# Nanobody substitutions at the surface of a phage terminase small subunit

The target was a putative P27-family phage terminase small subunit from Bacillales. Its binding site combined hydrophobic and polar helical surfaces with neighbouring strands and loops.

Target sequence: MAHEYKPKNIRKKAAKDVFYTLANELEKVNKLNDKTYLIINNFALLEQIKLDLIDDIRARGVVELFKNGSQEMMRDNKSVDKVMNTIERQRRLLAELRLTPASEREIVGMVATVEESDEFEKY

Starting binder, a 117-residue nanobody: QLQLVESGGGLVQAGGSLRLSCTASGSTFLMGWFRQGPGKEREFVASIIVPLNVLYYVDSVKGRFTISRDNAKNTLYLQMNSLKSEDTAVYYCAARADERGAGFTHWGKGTRVTVSS

Computed backbone of the complex, before any changes:
């Protein structure tokens, strides 16, 4: 069955590929609908945001010098926290989809993290 | 408490190579290298976000220095190639265990690198 769901507000190829893989896996089990579309589009948008945050960390590092008058101090690049937040939100969205273990492993292998989840790796 | 032990410093001729090691006593979220040259302030060199394997280098060492990690030994490496006299410094390993926080919270005692011309 052909589906007409398309990624919205997603420009990066890697994020679009995640969207289409999720859509295809859901279609195989007749779970692709307006509700699951919102979930997979949010997942793919988070992947795009995560890739941008990683690019920022690679360009600026994990810490930055902050000047306040004549004082200099080190503070975190805020993108580090935001990457960790996007990873956690993606884990929750993926769990909500209730994919087969094989489908879930495929998606985990596509995203821009080496973090392992015991829930996903045990199958 | 997280402890960091550096090794691998020494005397090397310009153009040469040296590998520094830093072994951590516990889990780490951030690890990195700083250095302090004679009469200079301590400066950042390179870092890794350990669970993401995201690396960063300052411009002055890009292409010459490589950071890598042996997870089984909980050890961070700094491979320094094409060494220059301006790389002479005490090199410090730094880390933070918590994924939330500010900057680097734990420091090694340092290892001295001298690059002779």
């Amino acid at each position: 069955m052909a589906h007409e769901y398309k990624p919205k507000n997603i420009r990066k190829k890697a994020a679009k590929d995640v969207f289409y893989t999720l859509a295809n896996e859901l279609e195989k089990v007749n779970k692709l609908n307006d509700k699951t579309y919102l979930i997979i589009n949010n997942f793919a948008l988070l992947e795009q945001i995560k890739l941008d945050l990683i690019d920022d960390i690679r360009a600026r590092g994990v810490v930055e010098l902050f000047k306040n008058g004549s004082q200099e101090m080190m503070r975190d690049n805020k993108s580090v926290d935001k990457v960790m937040n996007t990873i956690e939100r993606q884990r929750r969205l993926l769990a909500e989809l209730r994919l087969t273990p094989a489908s879930e492993r495929e998606i985990v292998g596509m995203v821009a993290t080496v973090e392992e989840s015991d829930e996903f790796e045990k199958y | 408490q997280l402890q960091l032990v550096e090794s691998g410093g020494g005397l090397v001729q310009a153009g040469g190579s040296l590998r520094l090691s830093c072994t951590a006593s516990g889990s780490t979220f951030l690890m990195g290298w700083f250095r302090q040259g004679p009469g200079k302030e301590r400066e950042f060199v390179a870092s890794i976000i350990v669970p993401l394997n995201v690396l960063y280098y300052v411009d002055s060492v890009k292409g010459r220095f490589t950071i890598s990690r042996d997870n089984a030994k909980n050890t961070l490496y700094l491979q320094m190639n094409s060494l220059k006299s301006e790389d002479t410094a005490v090199y410090y390993c730094a880390a933070r265990a918590d994924e939330r926080g500010a900057g680097f919270t734990h420091w090694g005692k340092g290892t001295r690198v001298t690059v002779s011309s």

Residues were numbered sequentially along each chain, not by an antibody scheme. All structures and changes in binding were computed, and none was measured in the laboratory.

In the starting model, the binder's Phe29, Leu30, Ile49, Leu52 and Val54 covered a hydrophobic patch formed by target Ile57, Val62, Val80 and Met84. The binder's third complementarity-determining region (CDR3) faced the polar target residues Asp76, Asp81 and Asn85.

## The helix around target Asp81 and Met84

Glu99Arg reversed the charge of a CDR3 residue that had rested against target Met84. Set against the starting design, the mutant was predicted to bind far better, and it was carried forward. Arg99 kept the Met84 contact, formed a salt bridge and a backbone hydrogen bond with target Asp81, and replaced binder Arg100 as the hydrogen-bond partner of target Asn85. Exchanging a negative charge for a positive one beside an aspartate probably accounted for the gain.

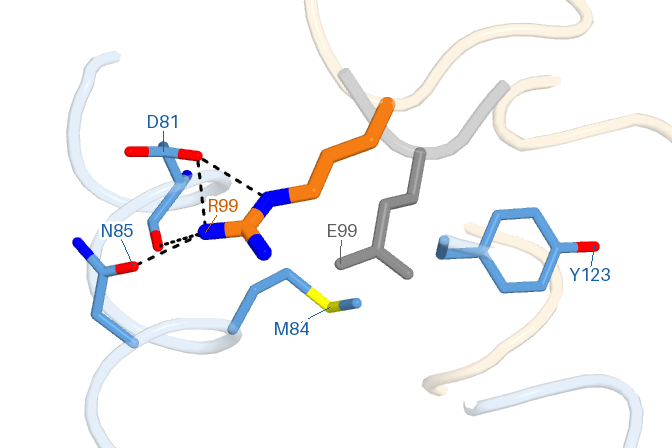
Glu99Arg near target Asp81, Met84 and Asn85, with the old side chain in gray, the new one in orange and target residues in blue. Throughout, dashed lines are the polar contacts of just the one model drawn; a bond that most other predictions lack is treated as absent in the text.

Pro51Leu replaced a CDR2 proline that also lay against target Met84. The prediction classed this mutant as affinity-reducing relative to the best design so far. Leu51 touched target Val114 and Phe120 instead, and binder Tyr56 lost contact with target Arg58. The new packing apparently did not make up for the proline ring, which may have held the loop in shape.

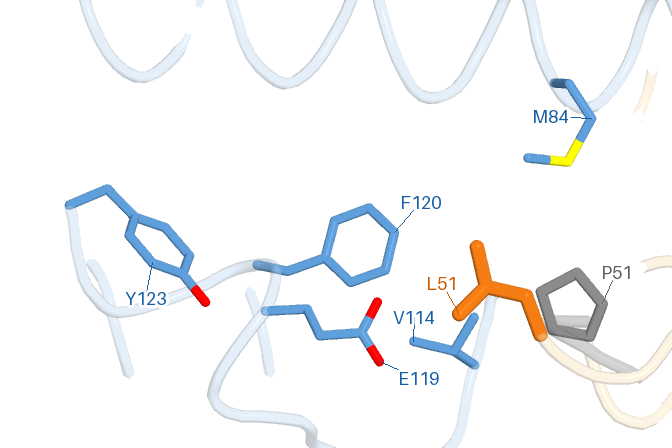
Pro51Leu with target Met84, Val114 and Phe120.

## CDR3 and the neighbouring CDR2 loop

Gly103Tyr added a large ring to a CDR3 residue whose backbone had hydrogen-bonded to target Asp76. Modelled with the target, the mutant appeared to be a far weaker binder. It could not be placed reliably, so its contacts were unknown. The position may have needed glycine's small size or backbone freedom to approach the target's strands.

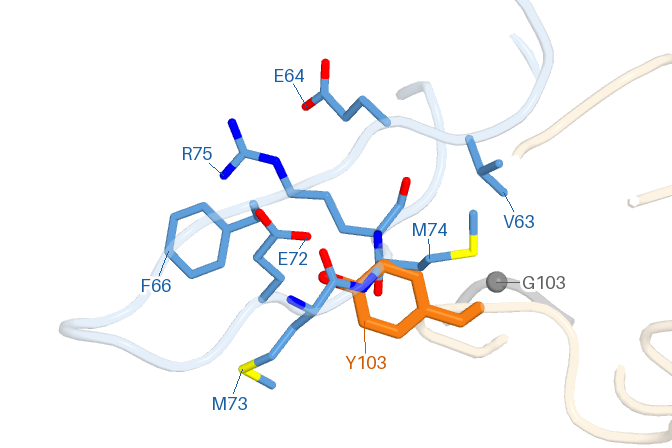
Gly103Tyr laid onto the earlier design's pose, near target Val63, Met74 and Arg75.

Arg100Ser/Phe104Leu altered an arginine that by then had no stable partner and a phenylalanine that lay on target Val62 and Val63. Computed affinity declined relative to the best design so far. Neither new residue held a target contact, although binder Gly101 gained a hydrogen bond between its backbone and that of target Asp76. Lost aromatic packing was a plausible cause, but its effect could not be separated from that of the lost charge.

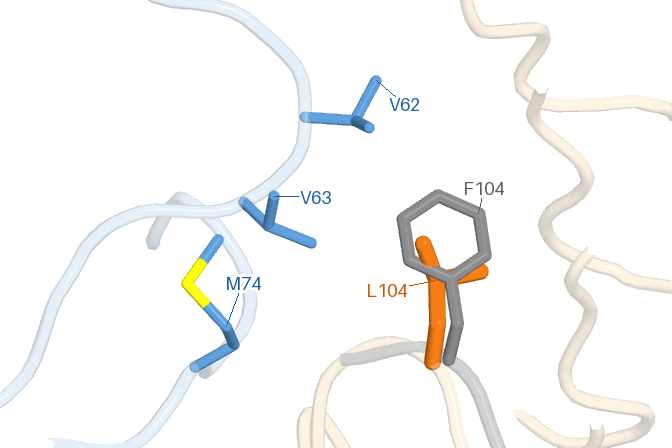
Phe104Leu with target Val62, Val63 and Met74.

Pro51Trp/Arg99Met replaced two residues that touched target Met84, of which the arginine also bonded to target Asp81 and Asn85. With these substitutions, binding was expected to decrease sharply. No dependable arrangement of the complex emerged. Methionine could not have supplied the salt bridge, and tryptophan may have crowded CDR2, so either could have been responsible.

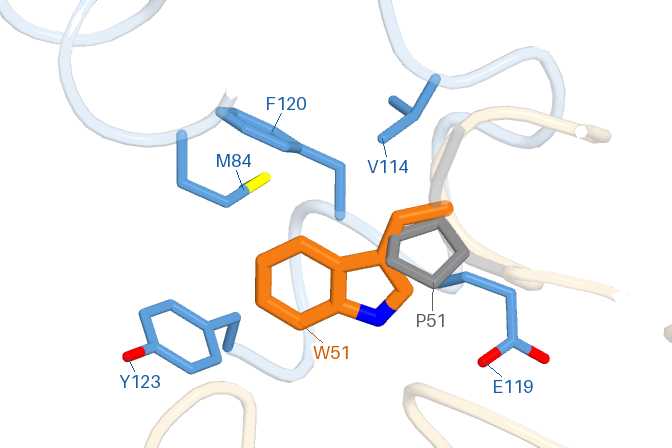
Pro51Trp among target Met84, Val114, Phe120 and Tyr123.

Arg100Leu changed only the CDR3 arginine that lacked a lasting target contact. Compared with the best design so far, its predicted binding was inferior. Leu100 likewise found no partner, so direct contacts did not explain the result. Both mutants that removed Arg100 fared worse, which suggested a longer-range benefit from positive charge near target Asp81.

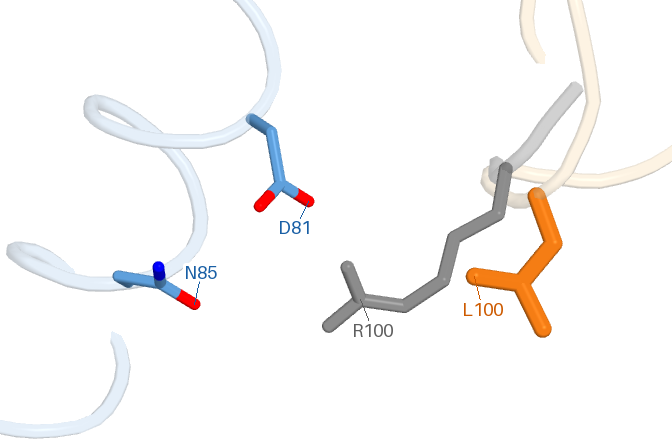
Arg100Leu beside target Asp81 and Asn85.

## CDR2 and the hydrophobic patch

Val50Met/Tyr56Trp enlarged a valine that grazed target Tyr123 and a tyrosine that lay along target Arg58, Ala59, Arg60 and Gly61. The mutant was classed as strongly affinity-reducing in the prediction. Met50 made no stable contact, and Trp56 lost Ala59 while keeping the others. Binder Phe44 and Phe104 gained contacts with target Val63 and Met74, respectively. The extra bulk may have spoiled the fit, though neither substitution was tested alone.

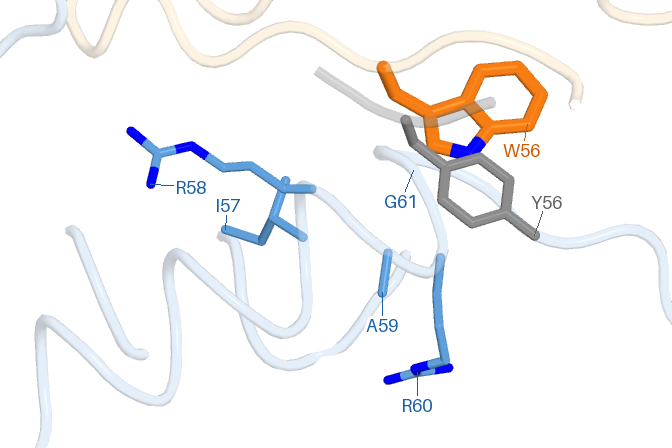
Tyr56Trp along the target segment from Ile57 to Gly61.

Ile49Leu/Gly101Ala changed an isoleucine seated on target Ile57, Val62 and Val80, together with a glycine that only brushed target Asp76. In the modelled complex, the mutant seemed a stronger binder, and both substitutions were carried forward. Leu49 touched the isoleucine's former partners and target Val83 only lightly, and Ala101 remained at the edge of Asp76. Binder Leu52 exchanged target Met84 for Ile87, while binder Val54 replaced Tyr56 against target Arg58. The benefit may therefore have come from CDR2 settling differently on the patch.

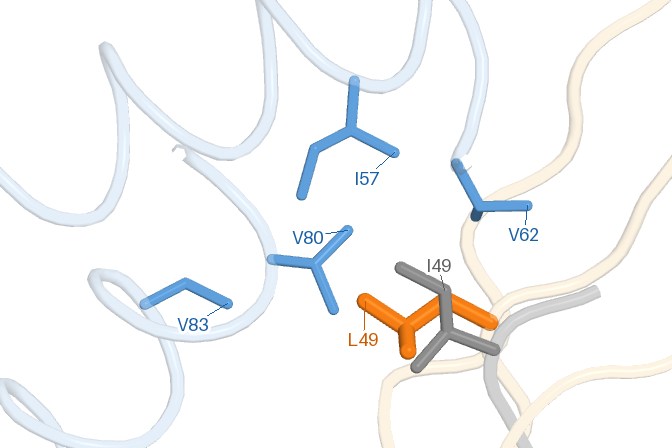
Ile49Leu with target Ile57, Val62, Val80 and Val83.

Pro51Ser put a small polar residue in place of the proline, which now contacted target Met84, Val114 and Tyr123. In silico, affinity fell far below that of the best design so far. Ser51 kept Val114 and formed a main-chain hydrogen bond with target Glu115, but lost Met84 and Tyr123. As with leucine, the result suggested that proline's rigidity and its fit against Met84 were hard to replace.

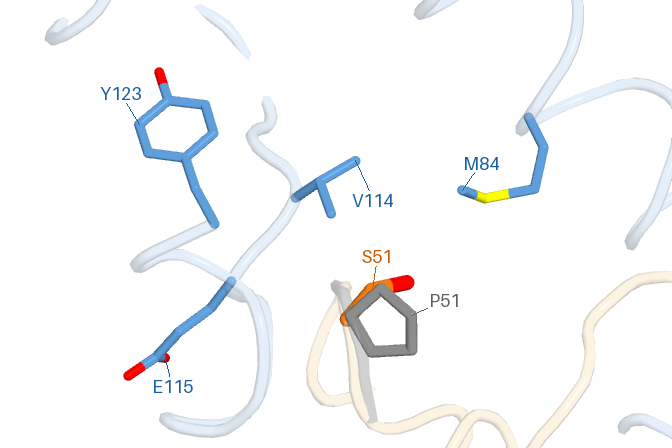
Pro51Ser with target Met84, Val114, Glu115 and Tyr123.

Pro51Asp/Leu52Arg introduced charges at the same proline and at the adjacent leucine, which nestled against target Val83, Ile87 and Thr113. Binding was expected to drop steeply as a result. The binder's placement was too uncertain to assign contacts. Burying charged groups on this largely nonpolar surface was probably costly, as was removing the proline.

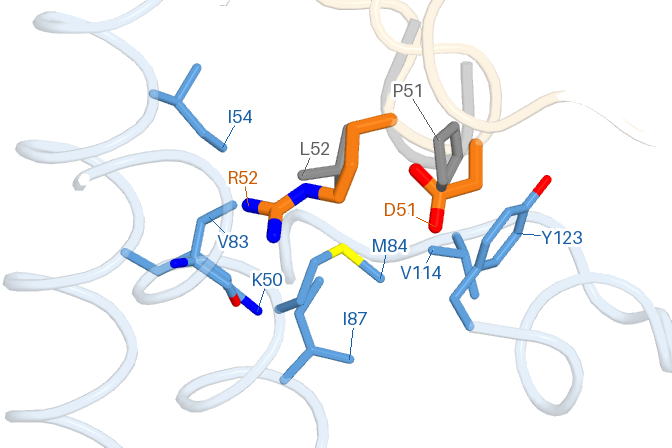
Pro51Asp/Leu52Arg laid onto the earlier design's pose, near target Val83, Met84, Ile87 and Val114.

## The strand around target Asp76

Ala101Gly/Ala102Ser restored glycine at one CDR3 position and added a hydroxyl at the next, where both alanines had only skimmed target Asp76. Against the best design so far, predicted binding was superior, and the pair was retained. Ser102 hydrogen-bonded to the Asp76 backbone, while Gly101 stayed in marginal contact. Binder Phe44 gained target Val63, and binder Phe34 lost target Met74. The new hydrogen bond was the likeliest benefit, although glycine's flexibility may also have contributed.

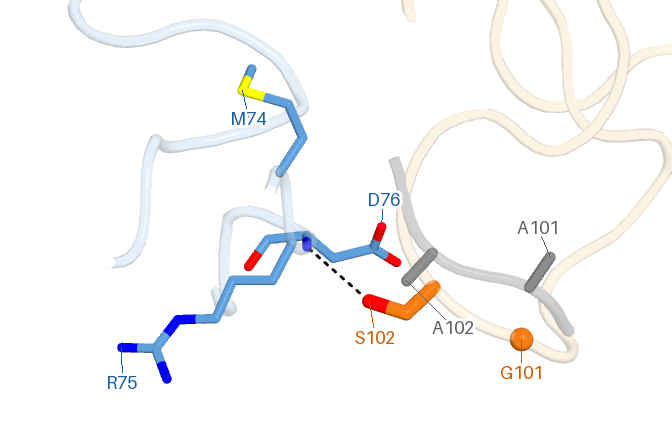
Ala101Gly/Ala102Ser beside target Met74, Arg75 and Asp76.

Asn53Lys/Arg96Asn replaced a CDR2 asparagine without a regular partner and the CDR3 arginine that formed a salt bridge with target Asp76. The prediction marked this mutant as greatly affinity-reducing. The binder shifted, Lys53 met target Glu115, and Asn96 held no contact. Binder Arg99 also lost its bonds to target Asp81. Losing both salt bridges probably outweighed new packing on target Ile54 and Val62.

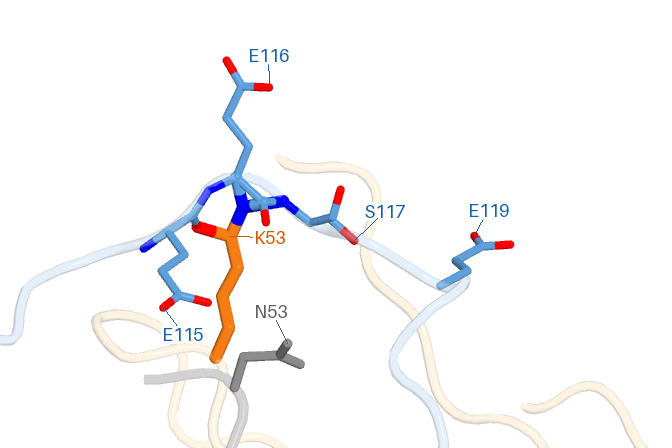
Asn53Lys near target Glu115, Glu116, Ser117 and Glu119.

Gly101Arg/Phe104Arg placed arginines at the glycine bordering target Asp76 and the phenylalanine resting on target Val63. As modelled, the mutant appeared to bind much more weakly. Arg101 contacted target Asp76 and Lys78 but came close to the like charge of target Arg75, and Arg104 had no stable partner. The binder moved, and CDR2 lost contacts with target Ile57, Arg58 and Ile87. Charge repulsion and lost aromatic packing may both have played a part.

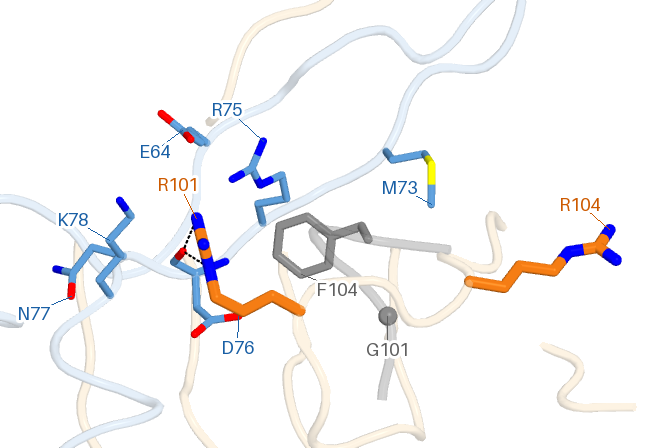
Gly101Arg/Phe104Arg with the old binder laid onto the new pose, near target Arg75, Asp76 and Lys78.

## The CDR2 flanks and the loop at target Gly61 and Val62

Ser47Leu/Val54Ile enlarged a serine lightly touching target Gly61 and Val62 and a valine lying against target Ile54, Ile57 and Arg58. Computed affinity declined greatly relative to the best design so far. The complex could not be modelled with confidence. Both new side chains were hydrophobic, but one or both may have exceeded the available space.

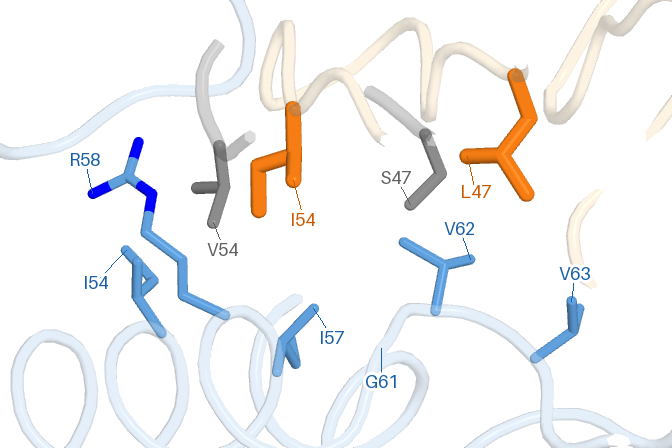
Ser47Leu/Val54Ile with target Ile54, Ile57, Arg58, Gly61 and Val62.

Ser47Tyr/Tyr56Phe put a ring at the same serine and removed the hydroxyl from the tyrosine that covered target Ala59, Arg60 and Gly61. With this pair, binding was expected to decrease markedly. Tyr47 lay against target Val62 and hydrogen-bonded to its backbone, while Phe56 contacted target Ile57, Arg58, Gly61 and Val62. The binder shifted, however, and its Phe44, Leu52 and Val54 lost target Val63, Ile87 and Ile57, respectively. The local contacts seemed to come at the expense of the wider fit.

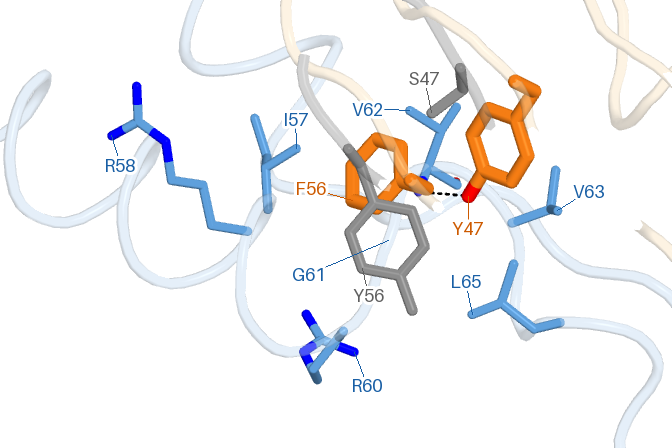
Ser47Tyr/Tyr56Phe with target Ile57, Arg58, Gly61 and Val62.

Ser47Arg/Ser102Thr changed the serine beside target Gly61 and Val62 and the serine bonded to the backbone of target Asp76. Its predicted binding was far inferior to that of the best design so far. No reliable binding geometry was obtained. Every mutant that enlarged Ser47 fared far worse, consistent with limited room there, although each carried a second substitution.

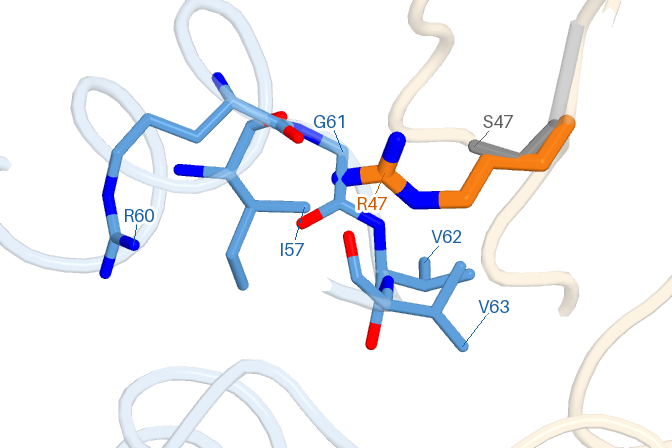
Ser47Arg laid onto the earlier design's pose, near target Arg60, Gly61 and Val62.

## The interface as a whole

The best design overall was the one produced by Ala101Gly/Ala102Ser. It differed from the start by Ile49Leu/Glu99Arg/Ala102Ser, had a confidently modelled interface, and was predicted to bind far better than the starting nanobody.

Final sequence: QLQLVESGGGLVQAGGSLRLSCTASGSTFLMGWFRQGPGKEREFVASILVPLNVLYYVDSVKGRFTISRDNAKNTLYLQMNSLKSEDTAVYYCAARADRRGSGFTHWGKGTRVTVSS

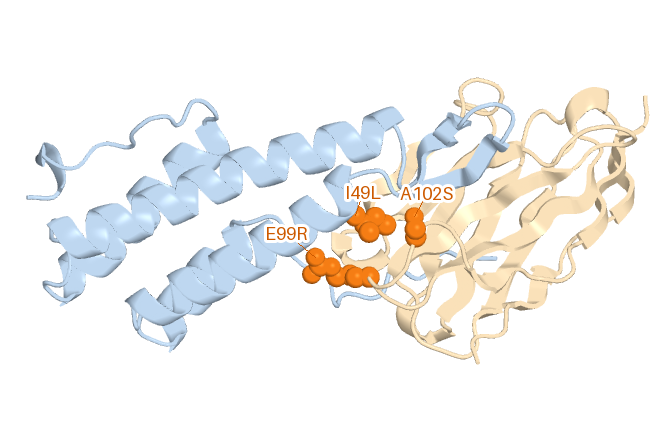
The whole final complex, with the target in pale blue, the binder in pale orange and the side chains that differ from the start as orange spheres.

On the polar side of the site, the predictions favored binder arginines at positions 96 and 99, paired with target Asp76 and Asp81. Arg99 had the clearest support, since it produced a large predicted gain on its own. Small residues at binder positions 101 to 103 suited the approach to Asp76, with Ser102 and Gly103 supplying hydrogen bonds. Keeping Arg100 was also favored despite its lack of a stable contact.

On the hydrophobic side, the preferred binder placed Pro51 on target Met84 and Val114, Leu52 on target Val83 and Ile87, and Val54 on target Ile54 and Ile57, with Leu49 alongside. Its aromatic Tyr56 covered target Ala59 to Gly61, and its Phe44 and Phe104 met target Val63. Binder Phe29 and Leu30 completed the packing but were never varied.

The predictions argued against replacing Pro51 or enlarging Gly103. Less directly, through paired substitutions, they also disfavored bulk at binder position 47, charge on the hydrophobic patch, removal of the Phe104 ring and positive charge beside target Arg75. Added contacts generally did not compensate for disturbing the salt bridges or the fit of CDR2.